# Substitutions in a minibinder against ribosomal protein bS6

The target was small ribosomal subunit protein bS6 from Spirochaetaceae.

Target sequence: MPMVICPQGGTMTRRYEAVCVLRPEEDAFTKGKEQVRSELTELGATFVKEHDMGLRTFAYPIKKLNQGHYFIFEVDMEPEKAHQTETALKHKEDLLRFLMVRQEA

Starting minibinder sequence: SEEILRLAIVRVLPNLNGIGTDDELRRVIEELLRNVRVAMRRGESVVIMRVTLRGRPYRLTYTFDVRRETASLRLRRLN

Predicted structure:
Amino acid sequence: MPMVICPQGGTMTRRYEAVCVLRPEEDAFTKGKEQVRSELTELGATFVKEHDMGLRTFAYPIKKLNQGHYFIFEVDMEPEKAHQTETALKHKEDLLRFLMVRQEA
Amino acid sequence: SEEILRLAIVRVLPNLNGIGTDDELRRVIEELLRNVRVAMRRGESVVIMRVTLRGRPYRLTYTFDVRRETASLRLRRLN
């Protein structure tokens, strides 16, 4: 087996909240949301649910913006892939902040 | 409910932006979620945590109302 791929695939998935803080403009919000979905898909996420948490005002500005559109993808994925998602999305211009928060059972 | 847990996430990020690193905020969120689950099982409506952000101590207070699906977060610097 070495290398291979484990016959049943990895089974070390965890549930994550993929927390996105996106630009408030509708077109930028949609573009950023789909970029996150695409990256999660490429890294093997299984999508469980989506939560649109709406526009929210920041206590402190982010990139000189006073508000952002909060969106959460609830996904199952391997922890290593979740970390890779954060790294891959770190420089996206339409994404003000992105965190993979592990959900504890 | 699950909404109170999601509110905890969206309250931490905007309120702690610029005060802690991303790794610190992730750890605070994860700890807060654990404490909120315990509080809800006990019928409590407030979680108080001491957290250290960029080397400084803070008291984080998360108050929530499951029936109304509302919550608030307050951060007070200690020292």

All structures and binding outcomes described here were predicted by computation, and none was measured.

## 1. N17H

Carrying N17H, the binder was predicted to bind much like the starting design. In the binder loop between helices 1 and 2, N17 had rested against target I62 and hydrogen-bonded to target R97. Histidine kept both interactions and also lay against R97, while binder R34 lost its salt bridge to target E104. The ring appeared to be an adequate polar replacement for the amide, with no net advantage. The starting sequence remained the working design.

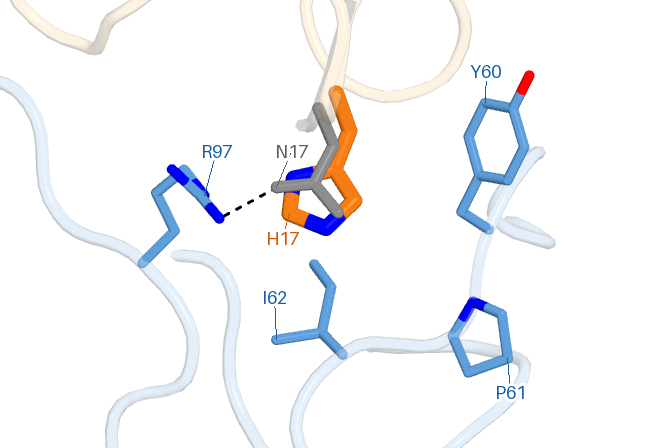
Binder substitution N17H, with the old side chain in gray, the new one in orange, and target Y60, P61, I62 and R97 in blue. Here and below, any dashes link polar atoms that lie close in one sampled model; a bond that most other predictions lack is treated as absent in the text.

## 2. R6T and L13Y

The status of R6T with L13Y was a predicted affinity far below that of the working design. On binder helix 1, R6 had lain across target H51, M53 and I72, and L13 had met target Y70 and L99. The variant could not be placed reliably on the target, so its contacts were unknown. Threonine may have been too short for the first patch, or tyrosine too bulky for the second, but their effects could not be separated.

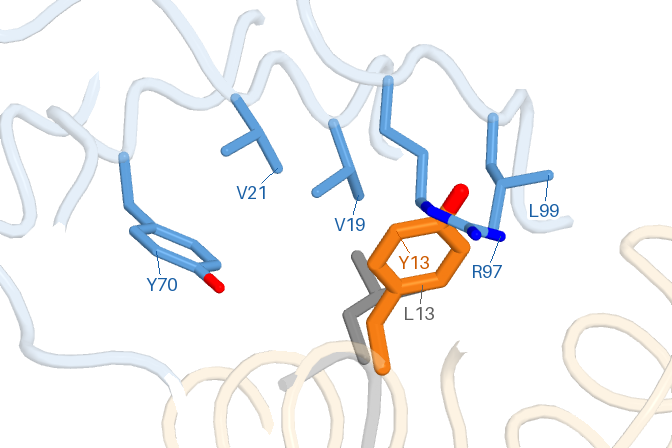
Binder L13Y, laid onto the earlier design's pose, beside target V19, V21, Y70, R97 and L99.

## 3. I9V

I9V was a probable impairment to modelled binding. I9, on binder helix 1, had touched both E17 and V19 on a target strand, whereas valine reached only V19. Valine keeps the branched, nonpolar character of isoleucine but is one carbon smaller, which suggested that the extra reach mattered here. The working design kept I9.

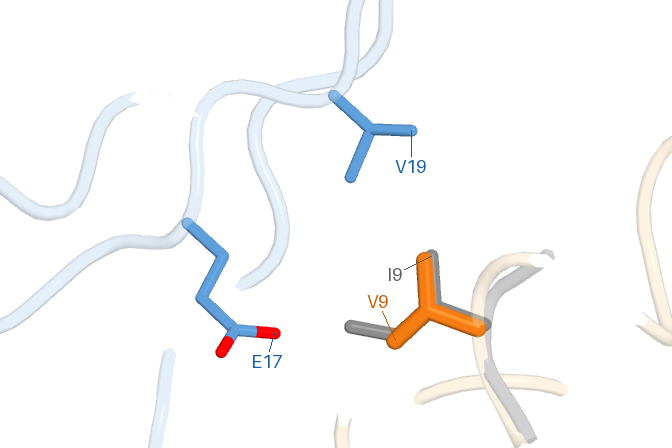
Binder I9V next to target E17 and V19.

## 4. I29K

With I29K, the binder ranked far below the working design in predicted binding. I29, on binder helix 2, had made a hydrophobic contact with target V101, and the lysine variant gave no dependable bound arrangement. A plausible cause was the cost of drawing a charged amine out of water and holding it against a nonpolar surface. The substitution was dropped.

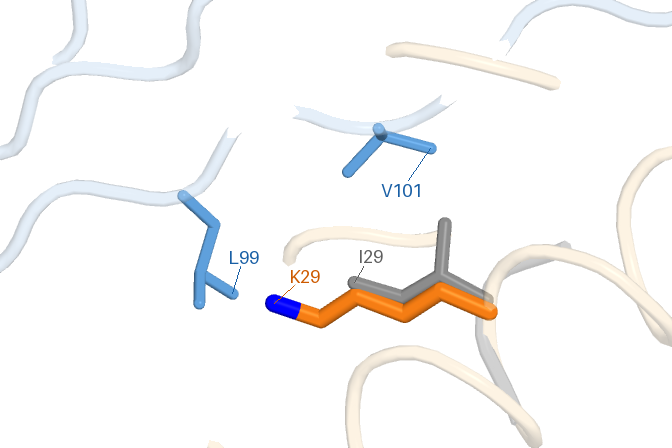
Binder I29K, superimposed on the earlier design's pose, with target L99 and V101.

## 5. V10F and I29F

Introducing V10F and I29F sharply lowered the binder's predicted affinity. Binder V10, on helix 1, had sat among target M53, R56 and Y70, while binder I29 had faced target V101. With both replaced, the binder's position on the target became uncertain. Each site stayed hydrophobic, so the size or shape of the rings was the likelier problem, although either substitution could have been responsible. Neither was kept.

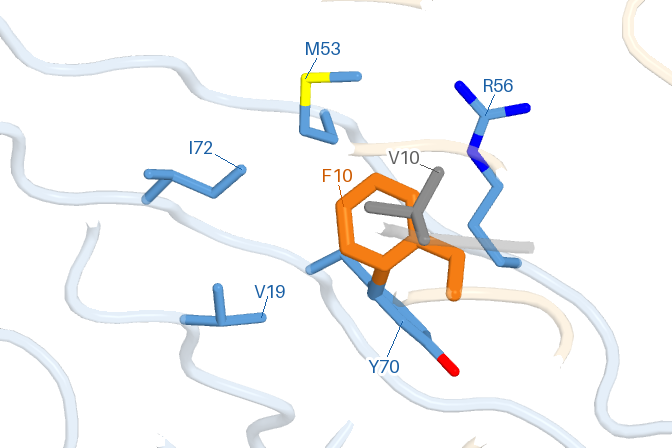
Binder V10F among target V19, M53, R56, Y70 and I72.

## 6. V10L and L13M

Carrying V10L and L13M, the binder was expected to bind worse than the working design. Binder V10 and L13, about a helical turn apart, had shared target Y70, with V10 also meeting target M53 and R56 and L13 meeting target L99. No trustworthy model of the new contacts emerged. Both substitutions were chemically mild, which hinted that this surface was sensitive to shape as well as hydrophobicity. The working design was unchanged.

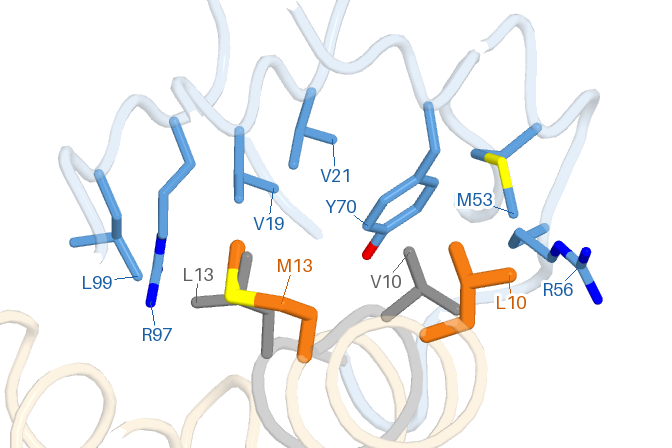
Binder V10L and L13M with target V19, V21, M53, R56, Y70, R97 and L99.

## 7. L33R

The status of L33R was improved predicted affinity over the working design. L33, on binder helix 2, had only grazed target V101, whereas arginine reached target E17 and formed a salt bridge. Binder N17 meanwhile lost its contact with target I62 and its hydrogen bond to target R97. Turning an underused nonpolar side chain into a partner for an acidic residue apparently outweighed those losses. L33R entered the working design.

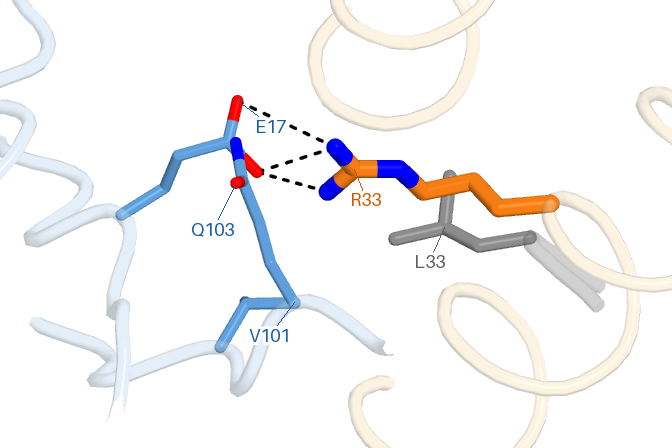
Binder L33R near target E17, V101 and Q103.

## 8. N17E and E30Y

N17E with E30Y was a probable wash for predicted binding. Binder N17, which in the working design now hydrogen-bonded to the backbone of target Y60, became a glutamate that lay against target R97 and formed a salt bridge with it. On binder helix 2, E30Y traded a hydrogen bond to the backbone of target R102 for contact with target E104.

Elsewhere, binder R26 gained contact with target L99 as binder L13 lost it, and binder R34 lost its salt bridge to target E104. The gains and losses may have cancelled, and neither substitution was carried forward.

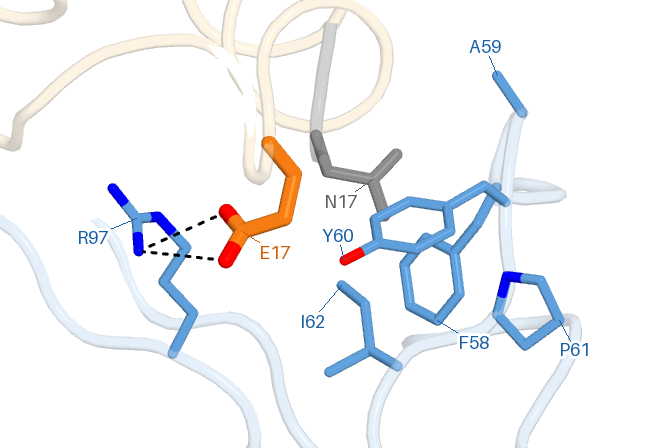
Binder N17E beside target F58, A59, Y60, P61, I62 and R97.

## 9. R6Y

With R6Y, the binder ranked below the working design in computed binding. Binder R6 had hydrogen-bonded to target H51 and covered H51, M53 and I72. Tyrosine preserved all of this, touched target E17 and added a hydrogen bond to target E74. Binder E2 also gained a salt bridge to target K49, and binder N17 a hydrogen bond to target R97.

These contacts did not explain the decline. One possibility was that arginine's positive charge suited the neighborhood of acidic target E17 and E74. R6 was retained.

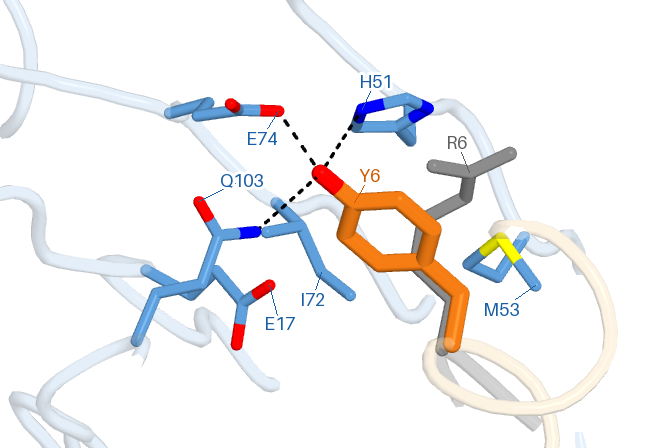
Binder R6Y among target E17, H51, M53, I72, E74 and Q103.

## 10. R33V

Introducing R33V greatly lowered the binder's expected affinity. The salt bridge to target E17 disappeared, and valine made no lasting contact in its place. Binder R26 also lost its hydrogen bond to the backbone of target M100. Binder R6 paired with target E74, and binder N17 returned to target I62 and R97, but these gains did not compensate. Valine seemed too short to engage the target from this position, and R33 stayed.

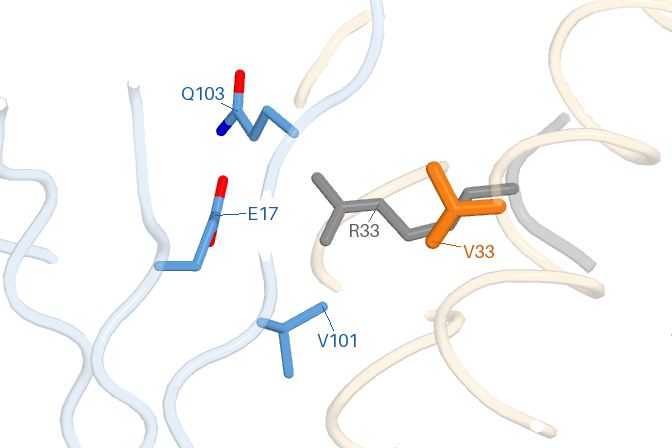
Binder R33V with target E17, V101 and Q103.

## 11. V10W

Carrying V10W, the binder was predicted to bind worse than the working design. Tryptophan still met target M53 and R56 but lacked valine's contact with target Y70, and binder P14 came away from target F58. The large indole probably could not settle into the space that valine occupied, disturbing the next turn of the helix as well. The working design kept V10.

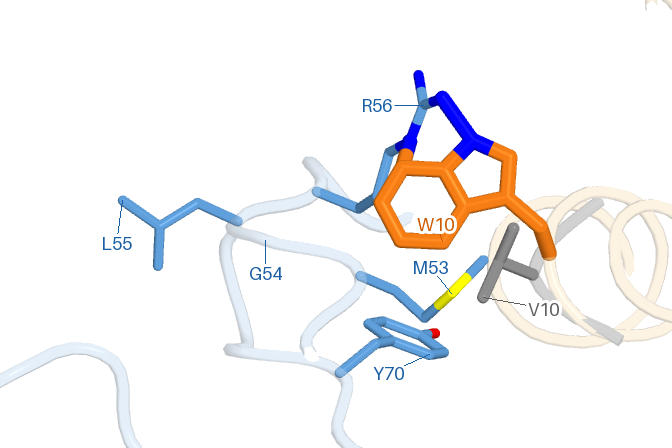
Binder V10W beside target M53, G54, L55, R56 and Y70.

## 12. N17L and R33I

For N17L with R33I, predicted affinity stayed near that of the working design. Leucine at binder position 17 gave up the hydrogen bond to the backbone of target Y60 and nestled against target F58, I62 and R97. Isoleucine at position 33 lost the salt bridge to target E17 and only skimmed target V101, R102 and Q103.

Binder R6 gained salt bridges to target E17 and E74, binder R34 shifted from target E104 to A105, and binder R26 lost its bond to the backbone of target M100. The new loop packing, or R6 taking over target E17, may have offset the loss of R33, but neither substitution was tested alone. The pair was not adopted.

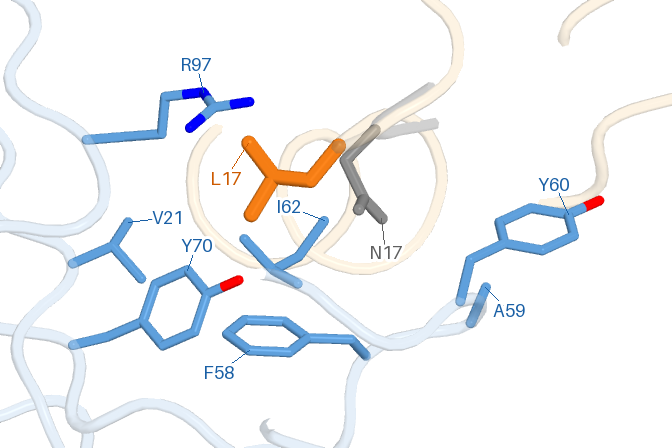
Binder N17L among target V21, F58, A59, Y60, I62, Y70 and R97.

## 13. I19L and E30Q

I19L with E30Q was a probable improvement in modelled binding. In the binder loop, I19 had lightly touched target Y60, and leucine held no consistent contact. On helix 2, E30 had hydrogen-bonded to the backbone of target R102, while glutamine only brushed target V101, R102 and E104.

The contacts offered no clear reason for the gain. Removing a negative charge near target E104 might have helped, but the credit could not be assigned to either substitution. Both joined L33R in the working design.

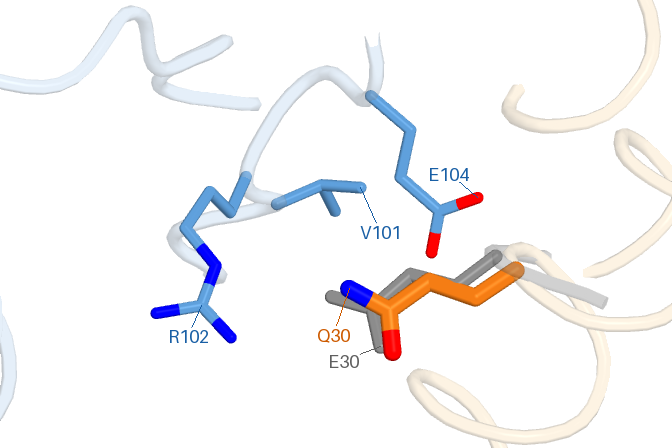
Binder E30Q next to target V101, R102 and E104.

## 14. R6Y and R34P

With R6Y and R34P, the binder ranked far below the working design in predicted binding. Tyrosine again kept the contacts of binder R6 and added target E17 and E74. Proline at binder position 34 still touched target E104 but could not form arginine's salt bridge with it. Binder N17 regained target I62 and R97.

R6Y alone had been unfavorable in an earlier working design. The larger drop here suggested a further cost from proline, which removed a charge pair and, lacking a backbone amide hydrogen, may have strained helix 2. Both substitutions were set aside.

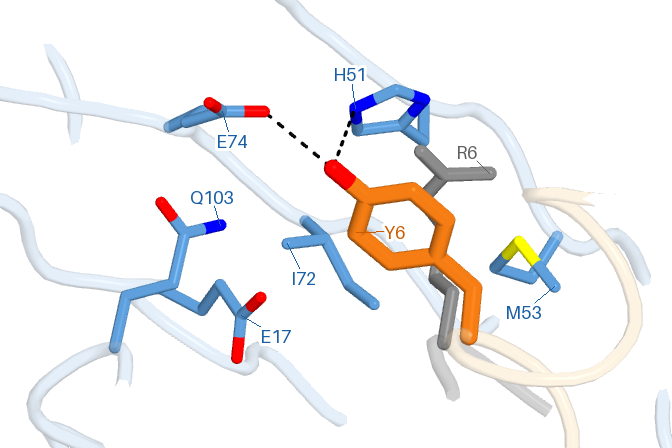
Binder R6Y with target E17, H51, M53, I72, E74 and Q103.

## 15. I29H

Introducing I29H lowered the binder's computed affinity by a wide margin. Binder I29 had made only light contact with target L99 and V101 in the working design, yet the histidine variant had no reliable placement. Together with I29K, this suggested that the nonpolar patch tolerated polar side chains poorly, and that a light contact need not mark a freely changeable position. I29 was retained.

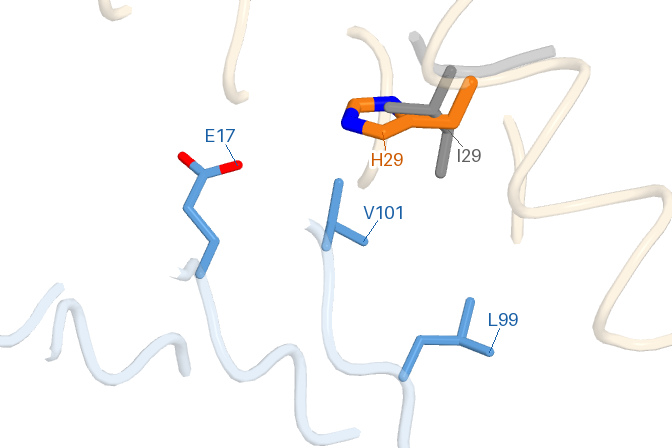
Binder I29H near target E17, L99 and V101.

## 16. V10E and Q30D

Carrying V10E and Q30D, the binder was expected to bind far worse than the working design. Glutamate at binder position 10 stayed against target M53 and R56 and formed a salt bridge with R56, but lost target Y70. Aspartate at position 30 still grazed target V101 and R102, though no longer E104. Binder N17 picked up target I62 and R97.

The salt bridge may not have repaid the cost of placing a charge in a largely nonpolar site, and Q30D also returned an acid to the vicinity of target E104. Their shares of the loss were unresolved, and neither was kept.

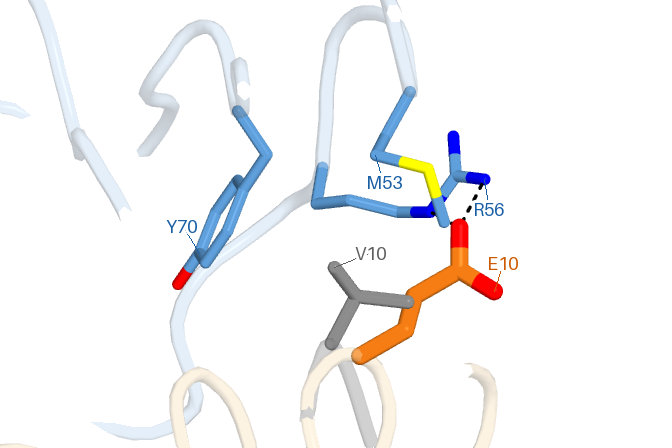
Binder V10E among target M53, R56 and Y70.

## 17. R6N

The status of R6N was greatly diminished predicted affinity versus the working design. Asparagine still touched target M53 and I72 but lost both the packing and the hydrogen bond at target H51. Binder E2 bonded to H51 instead, while coming close to the like charge of target E74. Binder L13 gained target V19, and binder N17 lost its bond to the backbone of target Y60.

Read alongside R6Y, the result suggested that both reach and charge counted: tyrosine supplied only the reach, and asparagine neither. R6 stayed.

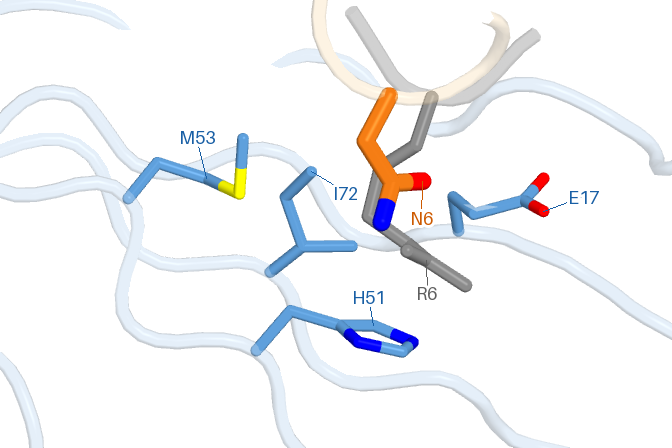
Binder R6N beside target E17, H51, M53 and I72.

## 18. R11A

R11A was a probable improvement in predicted binding. R11, on binder helix 1, had held its positive charge close to that of target R56. Alanine made no persistent contact of its own, but binder P14 now rested against R56 and binder N17 against target I62. Relieving the repulsion likely let this part of the binder sit more snugly. R11A was added to the working design.

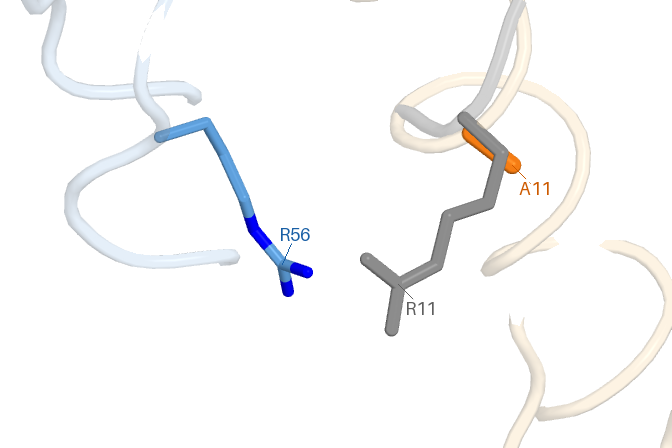
Binder R11A and target R56.

## 19. P14E

With P14E, the binder ranked alongside the working design in modelled binding. P14, late in binder helix 1, had contacted target R56, F58 and Y70 and shared a backbone-to-backbone hydrogen bond with target A59. Glutamate kept that bond and the R56 contact, adding a salt bridge to R56 but giving up F58 and Y70. Binder L7 also reached target M53, and binder R33 hydrogen-bonded to the backbone of target R102. These gains seemed roughly to balance the lost aromatic contacts, and P14 was kept.

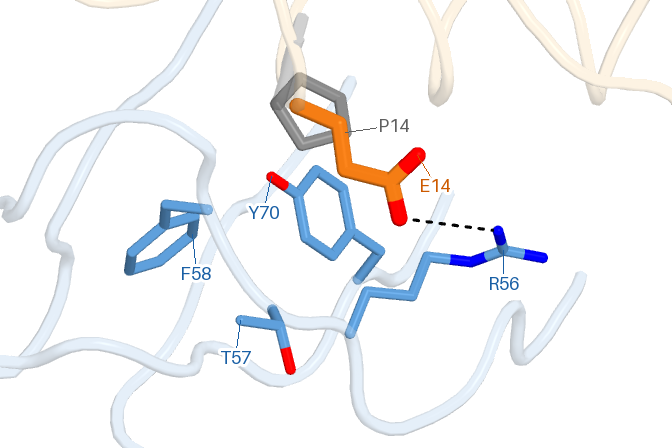
Binder P14E with target R56, T57, F58 and Y70.

## The final design

The best design overall carried R11A, I19L, E30Q and L33R. It ranked far above the starting design in predicted binding, and its interface was modelled with confidence.

Final sequence: SEEILRLAIVAVLPNLNGLGTDDELRRVIQELRRNVRVAMRRGESVVIMRVTLRGRPYRLTYTFDVRRETASLRLRRLN

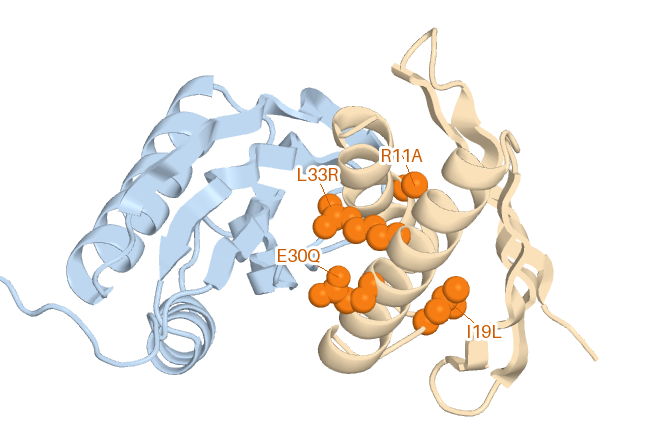
The whole final complex, with the target in pale blue, the binder in pale orange, and side chains that differ from the start as orange spheres.

## What this target wants from a binder

The predictions favored a closely fitted nonpolar face on binder helix 1. In the final model, I9 met target E17, V19 and I72; V10 met target M53, R56 and Y70; and L13 met target V19, Y70 and L99. Position 9 preferred isoleucine to the shorter valine. Every variant with a larger or charged residue at position 10 fared worse, although only tryptophan was tested alone, and position 13 was changed only in pairs. At binder position 6, a long, positive arginine spanning target H51, M53 and I72 was preferred.

On binder helix 2, the predictions favored an aliphatic I29 against target V101, flanked by complementary charges: binder D22 with target R97, binder R26 with target E86, binder R33 with target E17, and binder R34 with target E104. Binder Q30 and R37 added hydrogen bonds to the target backbone at R102 and E104, and loop residue L19 lay against target Y60. Q30 and L19 were favored as a pair, while D22, R26 and R37 were never varied. Binder positions 14 and 17 appeared more permissive, with packing and polar contacts exchanged at little net cost in the variants tried.

The predictions argued against a positive charge at binder position 11 beside target R56, polar residues at 29, bulk at 10, short side chains at 6 and 33, and probably proline at 34. They favored a close fit and well-placed charges, and added contacts alone did not reliably raise predicted affinity.